# Designing a minibinder against a DUF1330 protein

The target was a DUF1330 domain-containing protein from Pseudomonadota.

Target sequence: MTQPAASSHAVIVMYDAPAELDAWMHGDHYREVLATPGVTGVRRYEVLDGPQACRKYLAVIETDDLDATLAWRDSEAGARSQQDANQRGVANRLGLTCRRIY

Starting binder sequence: SNNITEAEKKLAIATAEQLLQYMTPKQAIRHLKSQILDADGLEQYHQKKLKKGKDPKKRIAEIKEQRAKRRIAEYALALVEARKRAENQ

This is the structural model for those sequences.
């Protein structure tokens, strides 16, 4: 018996952002994220508690093709997407690349 | 100033060493390139706010900070790239 279907990998991004970005983030930005090669889902969390250096937000970007997802993120299109987010005020970004082990 | 200081070089060296303790050179390069993109984008964000006259002392300080972060990350990136090249020899 296995868990419900879940992706093999995830890219986890922690960051700060003004709340005014929520509509853009959940709309155009996550539409772009969901169109990224290999990506199967995105979930966004507001961090409620943590160490003093904790970022306000955390996103889990699930993928079944990590190499394709990372290649896109390393591409010119990925760089433009990241820079657009930063130009809107997304800050203190910390990215983690993860393999699912349960 | 756009010239990296000696204190910033020391921080860049420490940053590169710390990353390589916990990840491969390829992973560290990806991480550092992402930090450079972040610094560029945030500098542009604060420059736009400054041009609009919003809180100029804060914006000038933020721009200076992002430029320093870029310098540190670029220096660290060069160190990691050299390490990766040496490892592949």
């Amino acid at each position: 018996m296995t868990q419900p279907a879940a992706s093999s990998h995830a890219v986890i991004v922690m960051y700060d952002a003004p709340a005014e970005l929520d509509a853009w983030m959940h709309g155009d930005h996550y539409r772009e994220v969901l169109a990224t090669p290999g990506v199967t889902g995105v979930r966004r969390y507001e961090v409620l508690d943590g160490p003093q250096a904790c970022r306000k937000y955390l996103a889990v970007i699930e993928t079944d093709d990590l190499d394709a997802t990372l290649a896109w993120r390393d591409s010119e299109a990925g760089a433009r997407s990241q820079q657009d987010a930063n130009q809107r005020g997304v800050a203190n970004r910390l990215g983690l690349t993860c393999r699912r082990i349960y | 100033s756009n010239n990296i200081t000696e204190a910033e070089k020391k921080l860049a060296i420490a940053t590169a060493e710390q990353l390589l303790q916990y990840m491969t050179p390829k992973q560290a390069i990806r991480h550092l390139k992402s930090q450079i993109l972040d610094a560029d984008g945030l500098e542009q964000y604060h420059q736009k706010k400054l041009k609009k006259g919003k809180d100029p002392k804060k914006r000038i300080a933020e721009i200076k900070e992002q430029r320093a972060k870029r310098r540190i990350a670029e220096y660290a990136l060069a160190l990691v790239e050299a390490r990766k090249r040496a490892e592949n020899q």

Nothing was measured experimentally; all structures and binding outcomes were computational predictions.

## 1. Asp38→Met and Lys69→Met

The mutant combining Asp38→Met and Lys69→Met was predicted to be a far worse binder than the starting design, which remained the current lead. Asp38, on binder helix 2, had hydrogen-bonded to target Gln82 and Asn86 and rested against Arg93, while Lys69, on helix 3, only grazed target Asn92. The mutant could not be placed reliably on the target. Methionine is a poor hydrogen-bond partner, making position 38 the likelier cause, though the mutations were not separated.

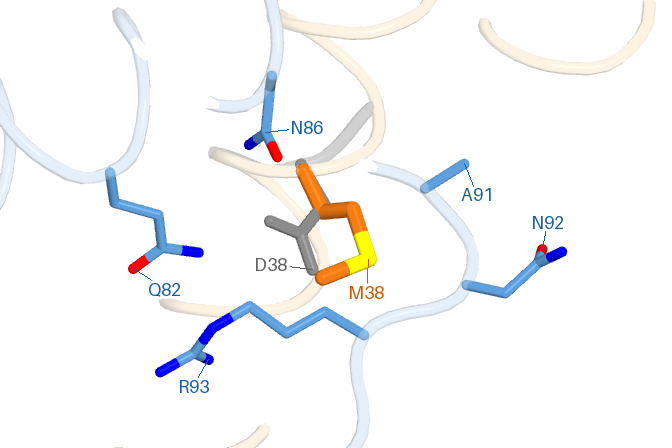
Asp38→Met overlaid on the earlier pose near target Gln82, Asn86 and Arg93, with the old side chain gray, the new one orange and target residues blue. These views use one predicted model apiece and draw its polar contacts as dashes; the text counts only contacts that most of the models share.

## 2. Ser34→Asp and Leu37→Ile

With Ser34→Asp and Leu37→Ile, the binder's predicted hold on the target loosened, and the mutant was dropped. On helix 2, Ser34 had hydrogen-bonded to target Gln82 and Arg93, and Leu37 had lain against target Ala79 and Gln82. No dependable complex emerged. Replacing a small hydroxyl with a charged carboxylate was the more drastic change, but this pair alone could not assign blame.

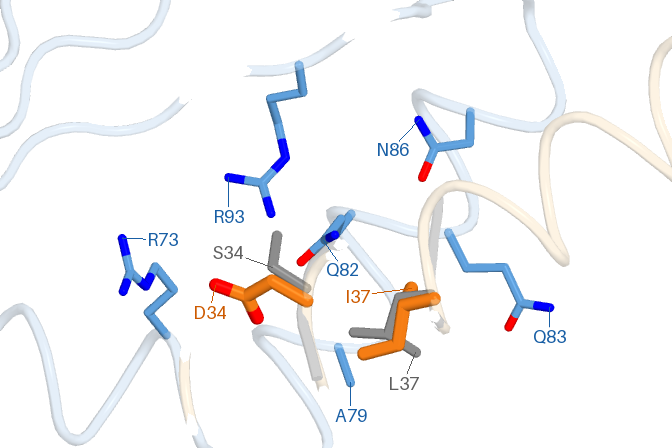
Ser34→Asp and Leu37→Ile beside target Ala79, Gln82, Asn86 and Arg93.

## 3. Tyr45→Asp and Lys48→Leu

Tyr45→Asp and Lys48→Leu, placed in the current lead, seemed highly unfavorable to modelled binding and were discarded. Further along helix 2, Tyr45 had covered target Gln87, Arg88 and Gly89, whereas Lys48 only brushed Gln87. The mutant's binding geometry was uncertain. A short, charged aspartate probably could not replace the broad aromatic surface, although the leucine may also have contributed.

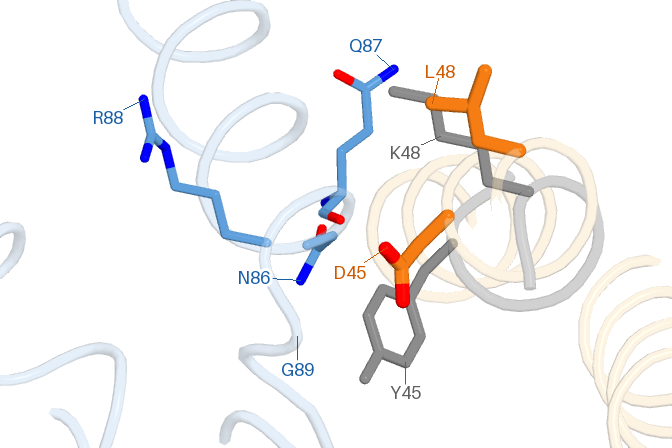
Tyr45→Asp and Lys48→Leu with target Gln87, Arg88 and Gly89.

## 4. Arg30→Phe and Lys69→Leu

Applied together, Arg30→Phe and Lys69→Leu were predicted to be detrimental to binding, so the current lead stood. Arg30, on helix 2, had touched target Leu70 and formed a salt bridge with Asp74. Phenylalanine lay against target Arg73 and Asp74 but offered no complementary charge, a plausible reason for the decline. Leu69 made no lasting contact, and packing was also lost between binder Asp38 and target Arg93, and between binder Leu42 and target Gly89.

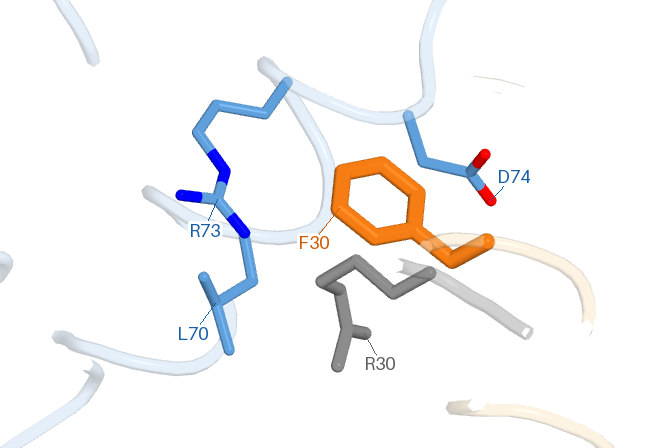
Arg30→Phe near target Leu70, Arg73 and Asp74.

## 5. Gln44→Val

With Gln44→Val in place, the binder plausibly bound better, according to the prediction, and this mutant became the current lead. Gln44, on helix 2, had both hydrogen-bonded to and leaned on target Gln87; valine kept only the packing. Elsewhere, binder Leu37 gained contact with target Gln83, and binder Leu42 lost target Gly89. The hydrogen bond was apparently dispensable, perhaps because immobilizing a flexible glutamine and stripping its water offset the benefit.

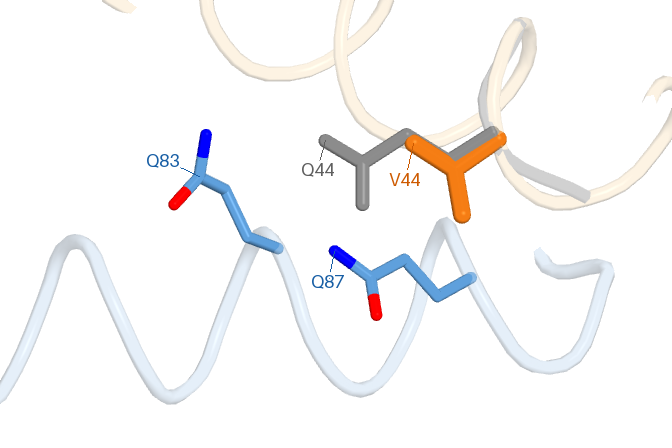
Gln44→Val beside target Gln83 and Gln87.

## 6. Arg30→Met and Leu42→Glu

Compared with the current lead, the mutant carrying Arg30→Met and Leu42→Glu was computed to bind much more weakly and was set aside. Arg30 had paired with target Asp74, and Leu42, also on helix 2, had touched target Ala91. No trustworthy arrangement was found. Removing the salt bridge, putting a carboxylate beside a nonpolar loop residue, or both could have been responsible.

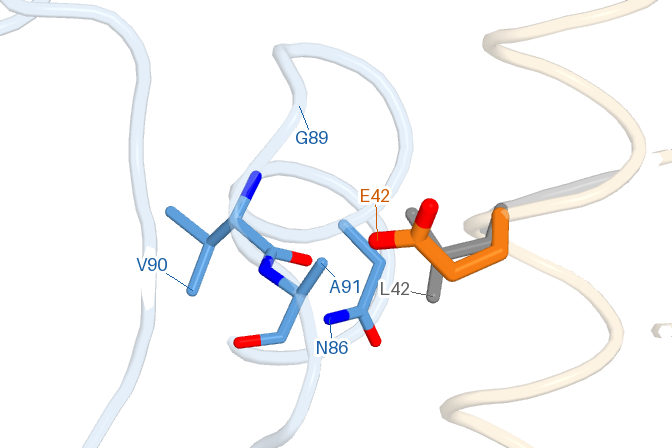
Leu42→Glu overlaid on the earlier pose near target Asn86, Gly89, Val90 and Ala91.

## 7. Tyr45→His

The Tyr45→His mutant was predicted to be about as good a binder as the current lead, which kept its tyrosine. Histidine preserved the packing against target Gln87 and Gly89, lost that against Arg88, and added a hydrogen bond to the Gln87 backbone. A smaller flat ring therefore seemed adequate, with the new bond possibly compensating for the reduced surface.

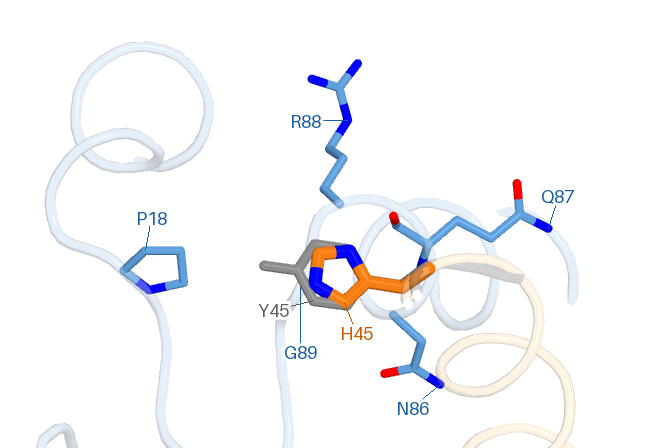
Tyr45→His with target Gln87, Arg88 and Gly89.

## 8. Asp38→Tyr

With Asp38→Tyr, the modelled hold on the target loosened sharply, and aspartate was retained. In the current lead, Asp38 hydrogen-bonded to target Gln82 and Asn86 and formed a salt bridge with Arg93. The mutant had no well-defined position on the target. This single mutation isolated the importance of position 38, where a bulky neutral ring presumably could not satisfy the polar groups gathered around a compact carboxylate.

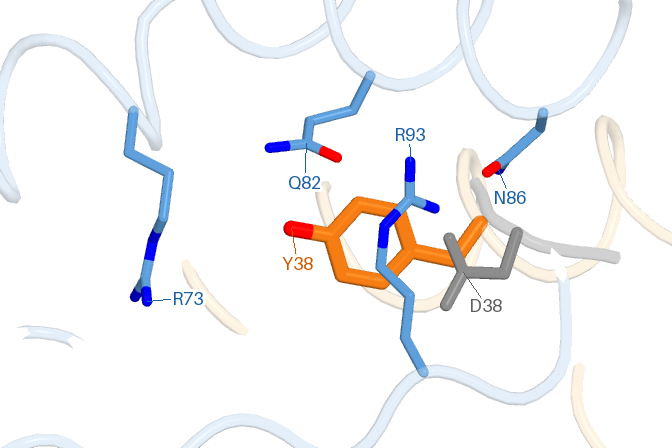
Asp38→Tyr among target Arg73, Gln82, Asn86 and Arg93.

## 9. Asp38→Thr and Asp40→Phe

Introduced into the current lead, Asp38→Thr and Asp40→Phe appeared strongly unfavorable to predicted binding, and neither was kept. Asp40, on helix 2, had scarcely reached target Gln83, and the new contacts could not be established. Threonine is small and polar but lacks the charge that paired Asp38 with target Arg93. Polarity alone may thus have been insufficient, although harm from Phe40 could not be excluded.

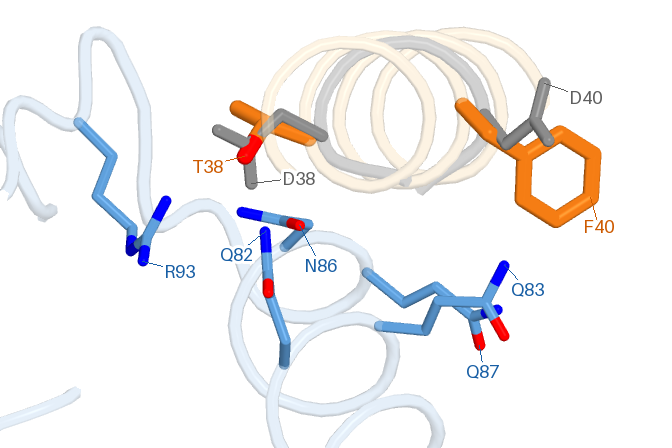
Asp38→Thr and Asp40→Phe overlaid on the earlier pose near target Gln82, Gln83, Asn86 and Arg93.

## 10. Leu37→Ile and Leu42→Asn

Leu37→Ile and Leu42→Asn were together predicted to be beneficial for binding, and both entered the current lead. Ile37 kept leucine's contacts with target Ala79, Gln82 and Gln83. Asn42 gave up target Ala91, settled against Asn86, and hydrogen-bonded to its side chain and to the backbones of Asn86 and Val90. Binder Asp38 gained a backbone hydrogen bond to target Asn86, while binder Ser34 lost its bond to target Arg93.

An amide both donates and accepts hydrogen bonds, which plausibly suited the exposed target backbone, but neither mutation was tested alone. The tolerance of Ile37 here cast suspicion on Ser34→Asp in mutant 2.

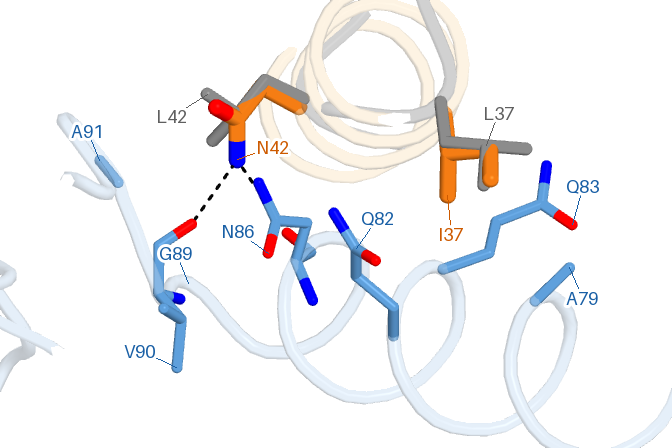
Leu37→Ile and Leu42→Asn with target Ala79, Gln82, Gln83, Asn86, Val90 and Ala91.

## 11. Gly41→Ala and Lys48→Arg

With Gly41→Ala and Lys48→Arg in place, the binder was expected to bind far worse, leaving the current lead unchanged. Gly41, on helix 2, had lightly touched target Gln83, Asn86 and Gln87, and Lys48 had skimmed Gln87. The mutant gave no convincing complex. Glycine lets helices approach closely, so even an added methyl group might have wedged them apart, though this mutant did not rule out the arginine.

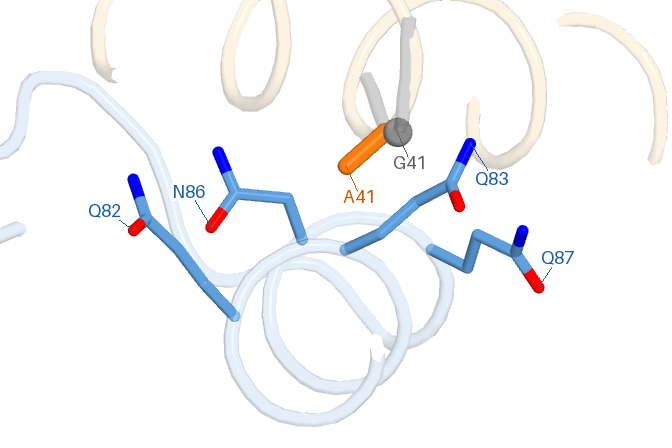
Gly41→Ala overlaid on the earlier pose near target Gln83, Asn86 and Gln87.

## 12. Tyr45→Thr

Set against the current lead, the Tyr45→Thr mutant was computed to bind far more weakly and was rejected. Tyrosine had spanned target Gln87, Arg88 and Gly89, where a helix gives way to a loop; with threonine, the binder's placement became unreliable. Since histidine had been tolerated, the useful feature was probably a flat ring, for which a short branched side chain could not substitute.

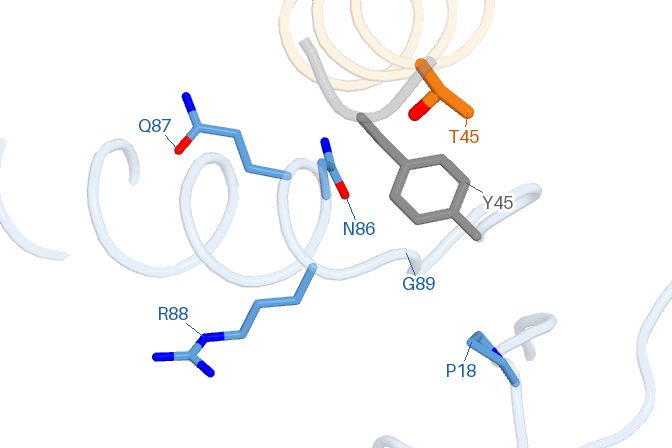
Tyr45→Thr beside target Gln87, Arg88 and Gly89.

## 13. Ile37→Tyr

The Ile37→Tyr mutant was predicted to be a much worse binder than the current lead, so isoleucine stayed. Ile37 had nestled against Ala79, Gln82 and Gln83 on the target helix, and no credible arrangement was obtained with tyrosine. A site that accommodated both leucine and isoleucine may have lacked room for a long, rigid aromatic group.

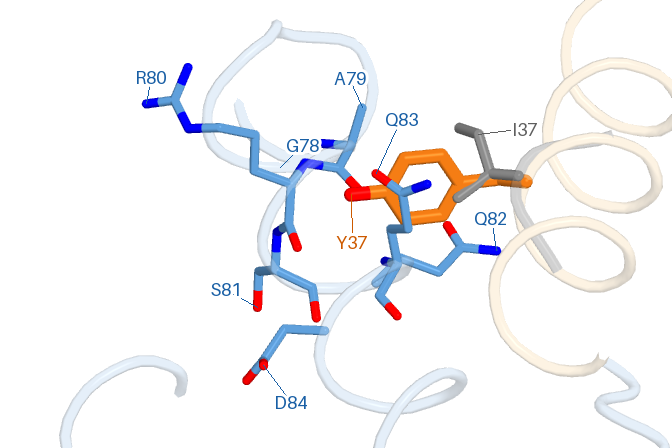
Ile37→Tyr overlaid on the earlier pose near target Ala79, Gln82 and Gln83.

## 14. Leu11→Ala and Lys48→Arg

With Leu11→Ala and Lys48→Arg, the predicted hold on the target tightened, and both joined the current lead. Position 11, on helix 1, had no persistent target contact before or after, and Arg48, like lysine, only grazed target Gln87. The contacts did not explain the gain, and neither mutation could be credited alone. Acceptance of Arg48 did, however, suggest that Gly41→Ala had caused the loss in mutant 11.

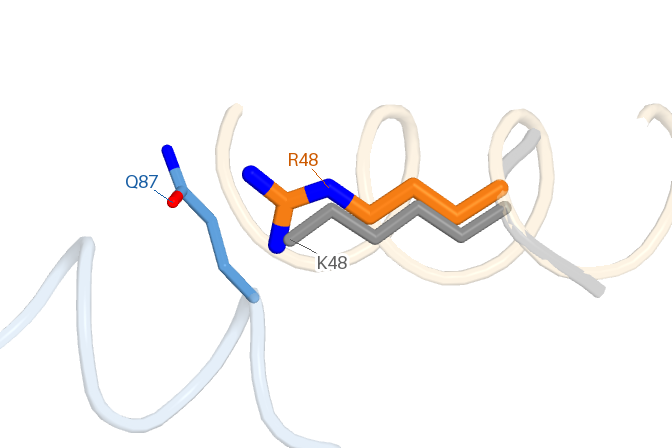
Lys48→Arg near target Gln87.

## 15. Ile37→Lys and Asn42→Arg

Placed in the current lead, Ile37→Lys and Asn42→Arg seemed very unfavorable to computed binding and were not adopted. Ile37 had supplied nonpolar packing against the target helix, and Asn42 had hydrogen-bonded to target Asn86 and Val90. Contacts for their replacements could not be trusted. Long, positively charged side chains may have crowded these sites or been costly to bury, but their separate effects remained unknown.

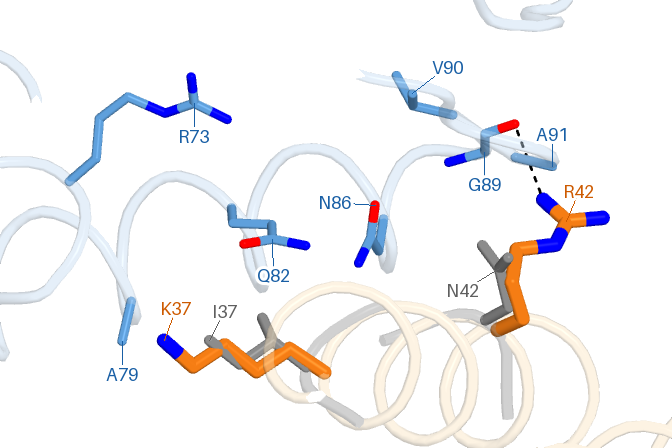
Ile37→Lys and Asn42→Arg with target Ala79, Gln82, Asn86 and Val90.

## 16. Lys69→Gln

Applied to this binder, Lys69→Gln was predicted to be detrimental to binding, and lysine was kept. Lys69 had made marginal contact with target Asn92, while glutamine made no consistent contact. So small a difference hardly explained the result. The positive charge may have acted at longer range or supported the binder's own fold, consistent with the predicted losses in the double mutants containing Met69 or Leu69.

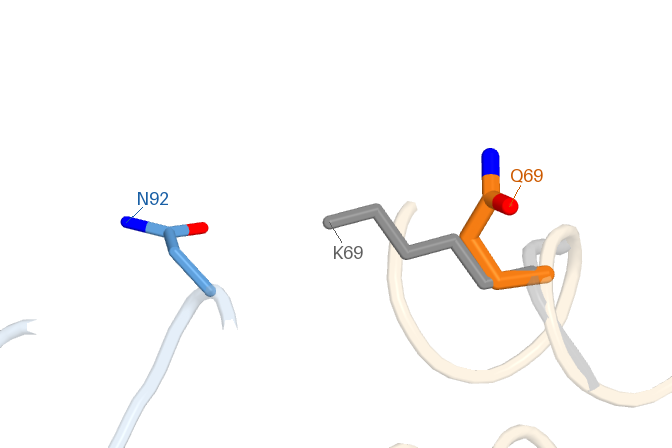
Lys69→Gln near target Asn92.

## The resulting design

The best design was mutant 14, which carried Leu11→Ala, Leu37→Ile, Leu42→Asn, Gln44→Val and Lys48→Arg. It was predicted to bind far better than the starting design, and its interface was modelled with confidence.

Final binder sequence: SNNITEAEKKAAIATAEQLLQYMTPKQAIRHLKSQIIDADGNEVYHQRKLKKGKDPKKRIAEIKEQRAKRRIAEYALALVEARKRAENQ

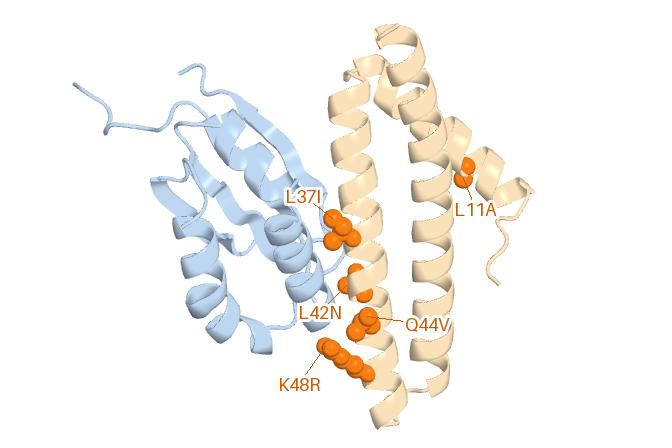
The whole final complex, with the target pale blue, the binder pale orange and side chains that differ from the start as orange spheres.

## What this target wanted from a binder

The predictions favored an interface carried by binder helix 2, lying along the target's helical surface from Ala79 to Arg88 and the following loop. At its center, they favored the compact negative charge of Asp38 among target Gln82, Asn86 and Arg93. The best design flanked it with small neutral hydrogen-bonding groups: Ser34 for target Gln82, and Asn42 for target Asn86 and the Val90 backbone. At one end, binder Arg30 supplied a positive partner for target Asp74.

For packing, the predictions favored a medium aliphatic side chain at binder position 37, valine over glutamine at 44, and a flat ring, tyrosine or histidine, at 45. They also supported keeping Lys69 and the pairing of Ala11 with Arg48, for reasons the contacts left unclear.

The clearest things to avoid, each predicted to weaken binding on its own, were tyrosine at 37 or 38, threonine at 45 and glutamine at 69. Double mutants argued more tentatively against enlarging Gly41, removing the charge at 30, or introducing charge at 34, 37, 42 or 45.